# A nanobody interface with an acyl-CoA dehydrogenase

The target is an acyl-CoA dehydrogenase from the Terrabacteria group, or possibly one domain of it: MPAPEQPSFERDVRPLFRELDVDSMSWLLDLTQRDQVAEHADSIVTQLEIGSMPCDGSWDEEQVALFRQWVAAGCPE

The starting binder is a nanobody: QVQLQESGGGLVQAGGSLRLSCAASGRIDSDSFMGWFRQAPGKEREFVATISLKNGKTYYTDSVKGRFTISRDNAKNTVYLQMNSLKPDDTAVYYCAAALLIPFNAESEGQWSYWGQGTQVTVSS

Structure prediction before any mutation:
């Protein structure tokens, strides 16, 4: 049986961050680095869920769900 | 619930210095962020500086880099804004702000959930 699809940082999560997002956050963390994103994952998930989305408009529900799934899987590469 | 109380504003001559303080109370912890915004007469409120309470990393708007320093005292739940080499263009009401979650864009007011009442800084030429 093929292995189940597992969210990947490089394939699934990293492309969700726009160049502008990476630049805006670079003072605090490098959004292109899995371990730095994982370190802040809970705060990022909560921020995406509670409504920075309407003001920012950067992520739709499907993208948020993918990020949440990646975190739930243990932030794999 | 977070309450923010600013102090240290006043009148100062150009080239002078002031130190603003912001004491936080309530449910704020080391995963939070604190920062300063300012609003000059007739202008929109603009970002000045922020600090991560967790690791002390800082970020500044370009117009204040090298002149302003944000710092924290976690034991007192207080952040400071040391303002040196003040210019008349720095005249504004300075607001302390807090975010309990990571701000995706620290310069955006919408990322900040708690605000102080503001303290006036006036820089005379």
């Amino acid at each position: 049986m093929p292995a189940p699809e597992q969210p990947s940082f490089e394939r699934d999560v990293r492309p969700l961050f726009r160049e502008l997002d990476v630049d805006s956050m670079s003072w605090l963390l490098d959004l292109t680095q899995r371990d730095q994103v994982a370190e802040h994952a809970d705060s990022i998930v909560t921020q995406l869920e509670i409504g920075s989305m309407p003001c920012d408009g950067s992520w739709d529900e499907e993208q948020v769900a993918l990020f949440r799934q990646w975190v739930a899987a243990g932030c794999p590469e | 619930q977070v309450q923010l109380q600013e102090s240290g504003g006043g009148l100062v001559q150009a080239g002078g210095s002031l130190r603003l303080s912001c004491a936080a109370s309530g449910r704020i912890d080391s995963d939070s962020f604190m920062g300063w915004f300012r609003q000059a007469p007739g202008k929109e409120r603009e970002f000045v500086a922020t600090i991560s309470l967790k690791n002390g990393k800082t970020y500044y708007t370009d117009s204040v880099k090298g002149r302003f320093t944000i710092s924290r005292d976690n034991a007192k739940n207080t952040v400071y804004l040391q303002m040196n080499s003040l210019k008349p263009d720095d005249t504004a009401v300075y607001y302390c702000a807090a975010a309990l979650l990571i701000p995706f864009n620290a310069e955006s007011e919408g990322q900040w959930s708690y605000w102080g009442q503001g303290t006036q800084v006036t820089v005379s030429s």

The site comprises two helical stretches of the target, one bearing Met25, Trp27 and Leu28 and the other running from His40 to Ile50, together with loop residues that include Ser52 to Cys55. Numbering is sequential along each chain and follows no antibody scheme. All structures and outcomes are computed, not measured.

## CDR contacts across the site

The first candidate combines K57F and Q111E. In the starting binder, Lys57 of CDR2 lies against target Trp27 and Leu28 and hydrogen-bonds to the Leu28 backbone, while Gln111 of CDR3 bonds to target Gln47. With these edits, the complex is predicted to form far less readily. No reliable pose emerges. Both edits remove a side-chain hydrogen-bond donor, which may matter, but their effects cannot be separated.

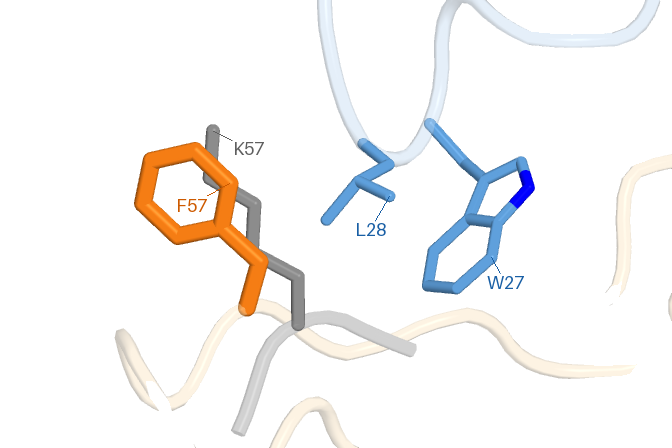
K57F beside target Trp27 and Leu28, with the old side chain gray, the new one orange and target residues blue. Throughout, dashed lines are the polar contacts of just the one model drawn; the text goes by what most predictions agree on, which may be fewer bonds.

T50F and L101T alter binder Thr50, which touches target Trp27, and Leu101, which rests on target Thr46 and Gln47. This variant's predicted binding falls far short of the starting design's. Its placement is uncertain; phenylalanine may crowd Trp27, or threonine may cover the helix poorly.

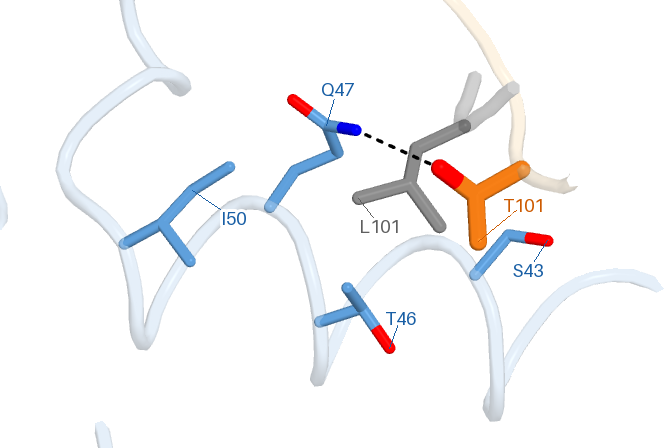
L101T near target Ser43, Thr46, Gln47 and Ile50.

F33Y and F104S replace two binder phenylalanines: Phe33 of CDR1, against target Trp27 and Leu28, and Phe104 of CDR3, which grazes target Ser24 and Met25. Assessed against the target, the variant is predicted to bind far more strongly than the start, and both edits are carried forward. Tyr33 keeps the Leu28 contact. Ser104 hydrogen-bonds to the backbone of target Ser52 and Cys55 and touches Met53, while binder Asn105 now reaches Cys55. A small hydroxyl side chain plausibly suits this loop's available backbone groups, although Tyr33 may share the credit.

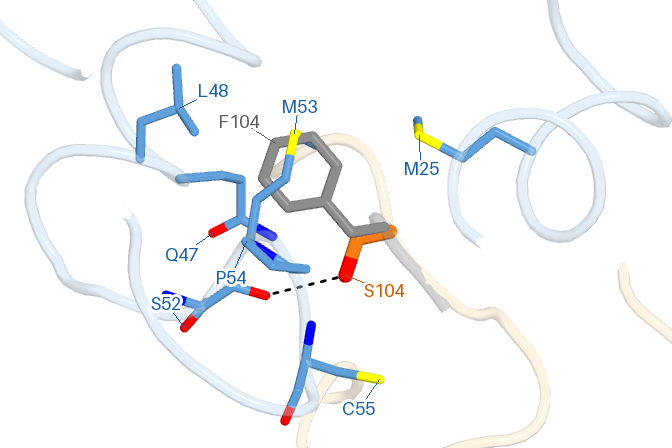
F104S with target Ser52, Met53, Pro54 and Cys55.

Y33W and L101P change binder Tyr33, next to target Leu28, and Leu101, now lying across target Ser43, Thr46 and Gln47. Predicted binding drops sharply from the best design so far. No dependable structure results. Proline could distort the CDR3 backbone, and tryptophan could be too large for its position.

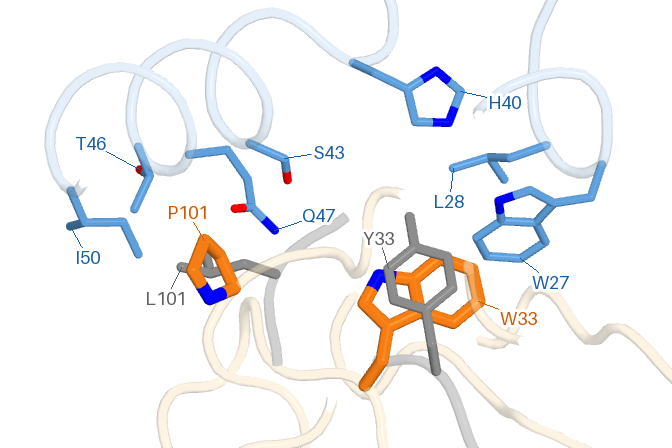
L101P and Y33W among target Trp27, Leu28, Ser43, Thr46 and Gln47.

L101E and S104G put a charge on that same helix contact and remove the serine side chain that bonds to the target loop. After these edits, the modelled complex forms less readily. Glu101 still touches target Thr46 and Gln47 and hydrogen-bonds to Ser43, but Gly104 only skims target Ser24, Met25 and Met53, and binder Gln111 loses its bond to Gln47. The new hydrogen bond apparently does not make up for what is lost.

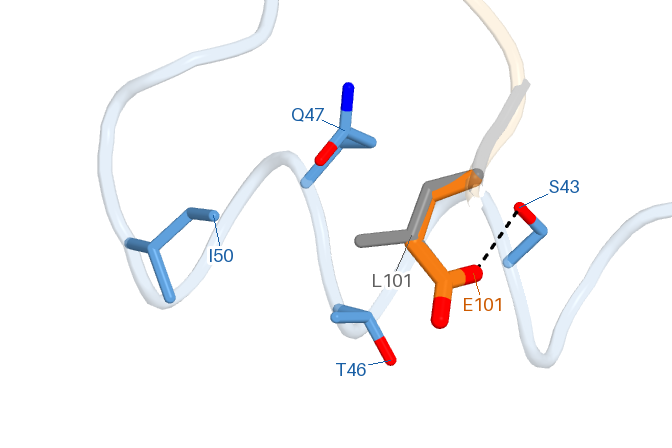
L101E facing target Ser43, Thr46, Gln47 and Ile50.

## The target's Trp27–Leu28 patch and the adjacent helix

T50F and N55M both lie in CDR2, where Thr50 meets target Trp27 and Asn55 brushes target Leu28. In predicted binding, this candidate underperforms the best design so far by a wide margin. It has no well-defined pose. Both candidates carrying Phe50 fare this way, suggesting limited room beside Trp27, though neither isolates the edit.

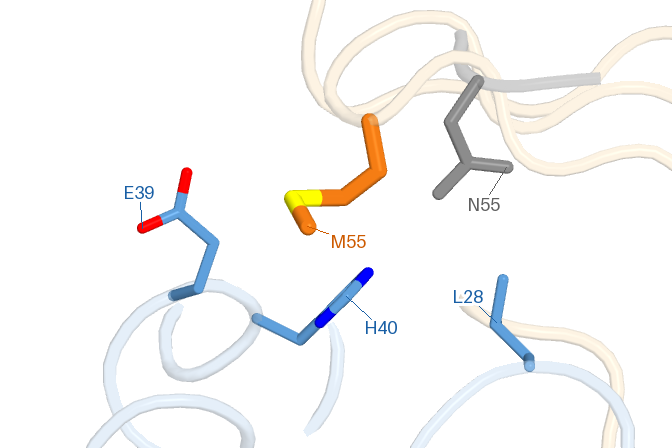
N55M near target Leu28, Glu39 and His40.

K57N and I102L change the lysine on target Trp27 and Leu28 and an isoleucine in CDR3. Binder Ile102 sits among target Met25, Leu28, His40, Ser43 and Ile44, its backbone hydrogen-bonded to Ser43 and Gln47. The variant is expected to bind much less strongly. Leu102 reaches target Leu29 but loses both its packing and its bond with Ser43. Asn57 gives up target Leu28 and bonds to the Trp27 backbone, and binder Gln111 releases Gln47. Since leucine is similarly hydrophobic, this pocket may be sensitive to shape, although Asn57 could also contribute.

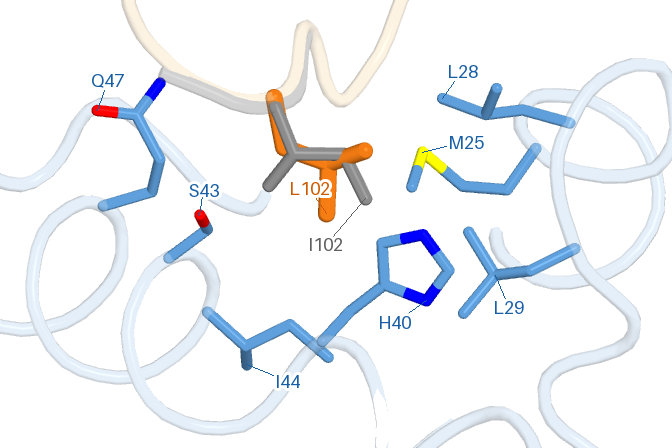
I102L among target Met25, Leu28, Leu29, His40, Ser43 and Ile44.

S52A and Y59H edit binder Ser52, at the fringe of target Trp27 and Leu28, and Tyr59, which leans on Trp27. Here predicted binding stays about level, and neither edit is kept. Ala52 and His59 both contact Trp27, suggesting that a methyl group and a smaller ring are acceptable beside the indole. The bond from binder Gln111 to target Gln47 disappears without evident net cost.

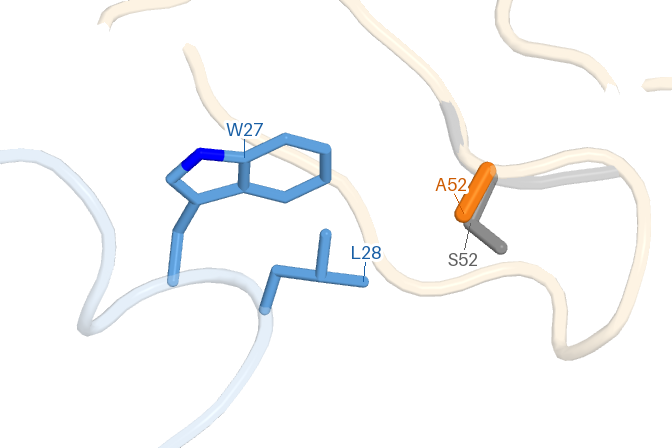
S52A beside target Trp27 and Leu28.

K57P and Y59H alter two binder contacts with target Trp27, including the lysine that bonds to the Leu28 backbone. With this pair, the complex is predicted to form about as readily, so the best design so far stands. Pro57 touches both target residues and His59 stays on Trp27, while the hydrogen bonds from binder positions 57 and 111 to Leu28 and Gln47 are lost. The lysine's charge and bond therefore seem dispensable, at least in this setting.

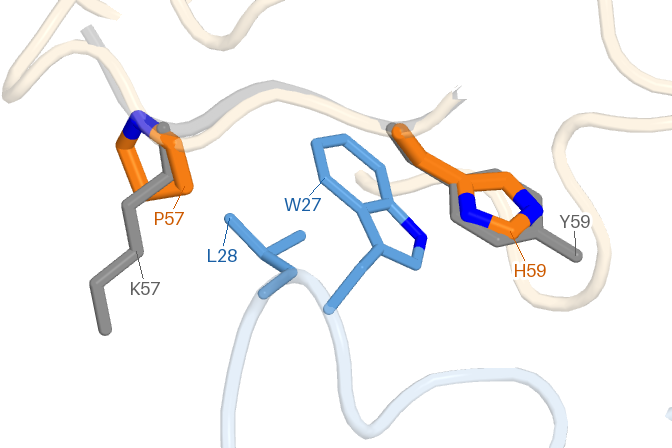
K57P and Y59H with target Trp27 and Leu28.

S52A and L101F change the binder serine bordering target Trp27 and Leu28 and the leucine on target Ser43, Thr46 and Gln47. This candidate's computed binding roughly parallels the best design so far, and it is not adopted. Ala52 meets Trp27, Phe101 keeps Thr46 and Gln47, and binder Gln111 again loses its bond to Gln47. The helix surface seems open enough to accept a ring without rewarding it.

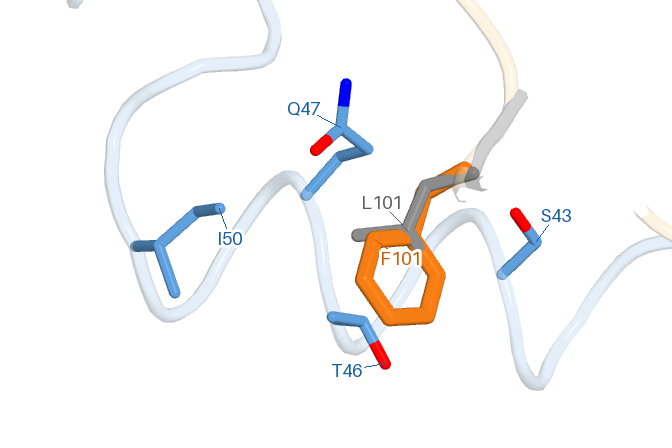
L101F alongside target Ser43, Thr46, Gln47 and Ile50.

T58S and I102Y replace binder Thr58, which scarcely reaches target Trp27, and Ile102, in the pocket between the target helices. The variant is predicted to bind far less strongly. It cannot be placed reliably, perhaps because tyrosine is too bulky for the pocket, though Ser58 is not tested alone.

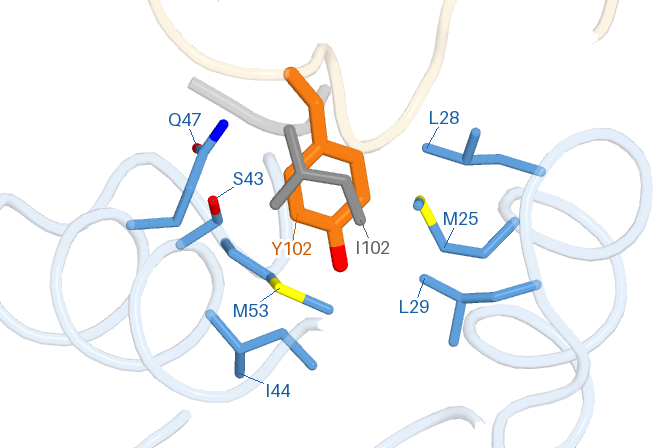
I102Y among target Met25, Leu28, Ser43, Ile44 and Gln47.

T50A and N55D shorten the binder threonine against target Trp27 and put an acid in place of the asparagine grazing target Leu28. Predicted binding goes up, and both edits are carried forward. Ala50 still touches Trp27, Asp55 has no persistent target contact, and binder Pro103 now rests on Leu28. A smaller residue at position 50 may let the surfaces settle together, although an electrostatic contribution from Asp55 cannot be excluded.

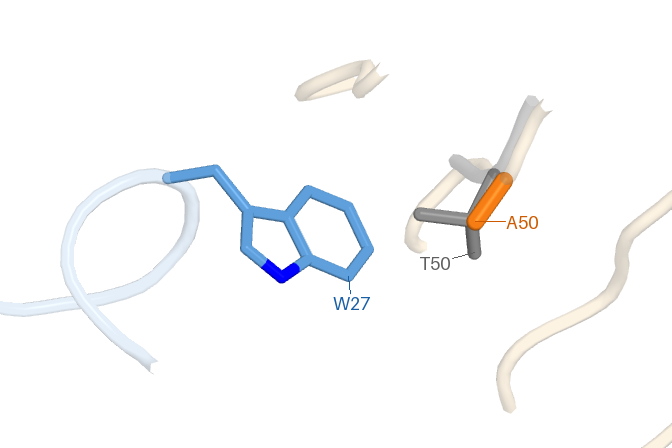
T50A beside target Trp27.

## The CDR3 tip and its surroundings

S52F and I102Q change binder Ser52, marginally in contact with target Trp27 and Leu28, and Ile102, still between the helices. With these edits, the complex is expected to form far less readily than with the best design so far. No clear pose is found. Burying an amide among hydrophobic side chains is probably costly, and Phe52 may add crowding.

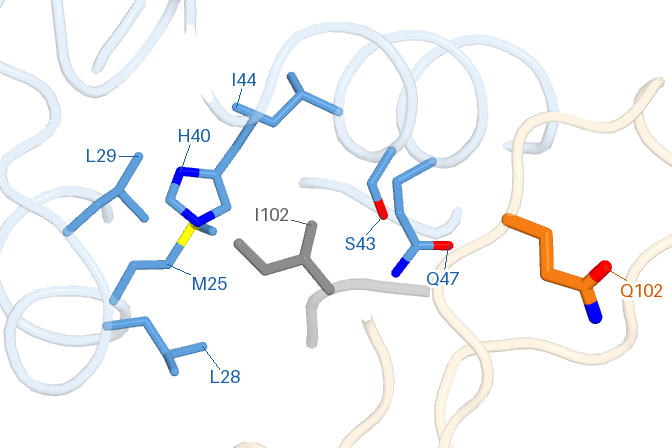
I102Q, laid onto the earlier design's pose, with target Met25, Leu28, His40 and Ile44.

I102N and S104V replace the binder's pocket isoleucine and the serine bonded to target Ser52 and Cys55. Modelled binding falls far below that of the best design so far. The arrangement is unresolved, but the chemistry suggests a double mismatch: a polar group faces the hydrophobic pocket, and a nonpolar one faces the loop backbone.

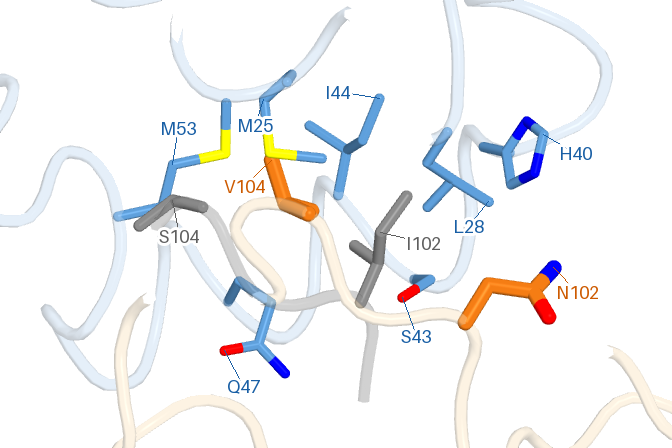
I102N and S104V with target Met25, Leu28, Ile44, Gln47 and Met53.

A50T and A99D edit binder Ala50, on target Trp27, and Ala99, which has no lasting target contact. This candidate is predicted to bind less strongly. Thr50 touches Trp27 and Asp99 makes no stable contact, yet binder Pro103 leaves target Leu28 and Gln111 loses its bond to target Gln47. The Pro103 contact thus comes and goes with Ala50, consistent with a preference for a small side chain, although Asp99 might disturb CDR3 indirectly.

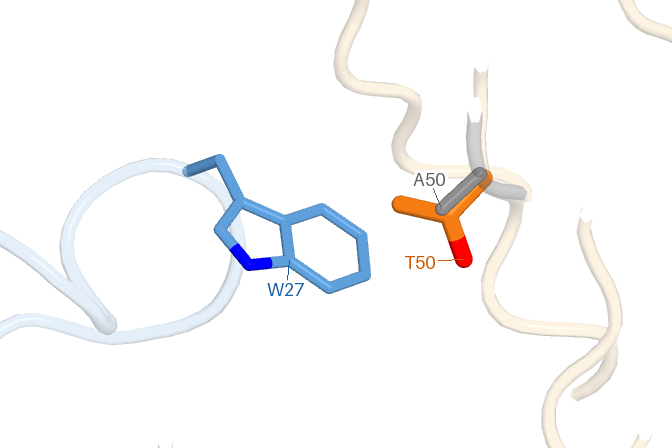
A50T next to target Trp27.

S104F and Q111E change the serine on the target loop and binder Gln111, which here bonds to target Gln47 and the Ser52 backbone. Computed binding goes down. Phe104 lies against target Met25, Ile44, Gln47, Leu48, Met53 and Pro54, and Glu111 touches Met53, but neither retains the hydrogen bonds. Broader packing apparently fails to replace those polar contacts, and either edit could be responsible.

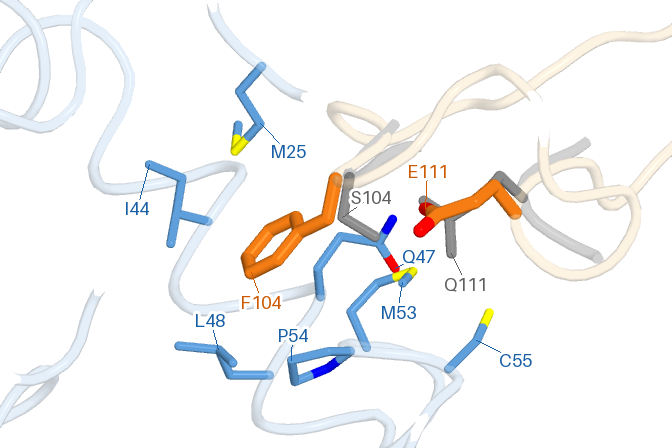
S104F and Q111E among target Met25, Gln47, Leu48, Met53 and Pro54.

K57T and I102V shorten the binder lysine on target Trp27 and Leu28 and the isoleucine between the helices. After these edits, the complex is predicted to form much less readily. No trustworthy pose remains. Valine may underfill the pocket, while threonine may cover the patch less well.

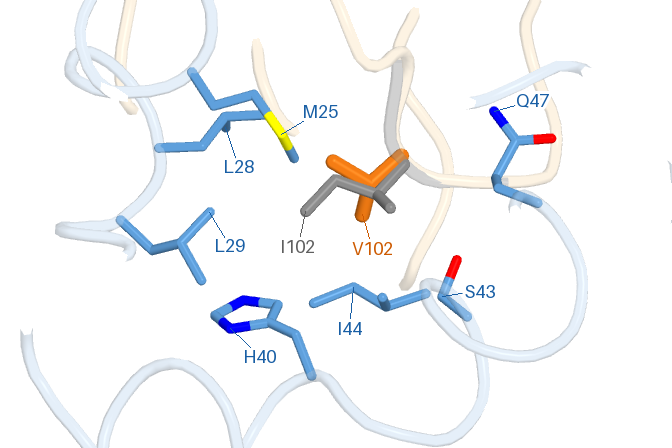
I102V, superposed on the earlier design's pose, with target Met25, Leu28, His40 and Ile44.

A50E and S104K introduce charges where binder Ala50 meets target Trp27 and Ser104 bonds to the target loop. The variant's predicted binding greatly underperforms the best design so far. Its contacts cannot be assigned, but long, charged side chains plausibly fit poorly in spaces that suit alanine and serine.

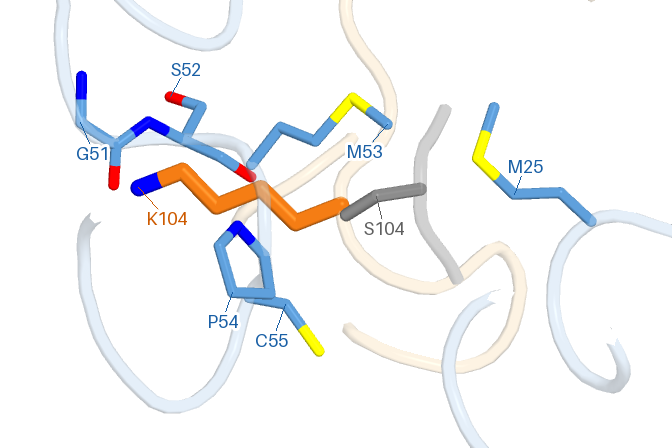
S104K, laid onto the earlier design's pose, near target Gly51, Ser52, Met53 and Cys55.

## The interface as a whole

The best design overall carries F33Y, T50A, N55D and F104S. Its interface is modelled with confidence, and its predicted binding is far better than the starting design's.

Its sequence is: QVQLQESGGGLVQAGGSLRLSCAASGRIDSDSYMGWFRQAPGKEREFVAAISLKDGKTYYTDSVKGRFTISRDNAKNTVYLQMNSLKPDDTAVYYCAAALLIPSNAESEGQWSYWGQGTQVTVSS

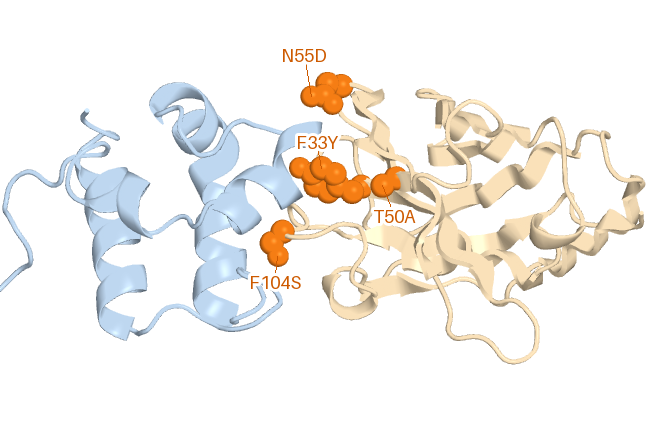
The final complex, with the target pale blue, the binder pale orange and side chains that differ from the start as orange spheres.

The predictions favor a binder anchored by CDR3, with isoleucine at position 102 filling the hydrophobic pocket between the target helices and serine at 104 bonding to the backbone of target Ser52 and Cys55. Every candidate replacing Ile102 fares far worse, even with leucine or valine, and every one replacing Ser104 also loses ground. Because all edits come in pairs, these assignments remain inferences.

Around target Trp27 and Leu28, the predictions favor close packing from binder Tyr33, a small residue at 50, lysine or proline at 57, and tyrosine or histidine at 59. Binder position 101 accepts leucine or phenylalanine, and the bond from Gln111 to target Gln47 appears expendable. They argue against bulk or charge at binder position 50, proline at 101, any change of shape or polarity at 102, and trading the hydrogen bonds of Ser104 for a larger contact surface.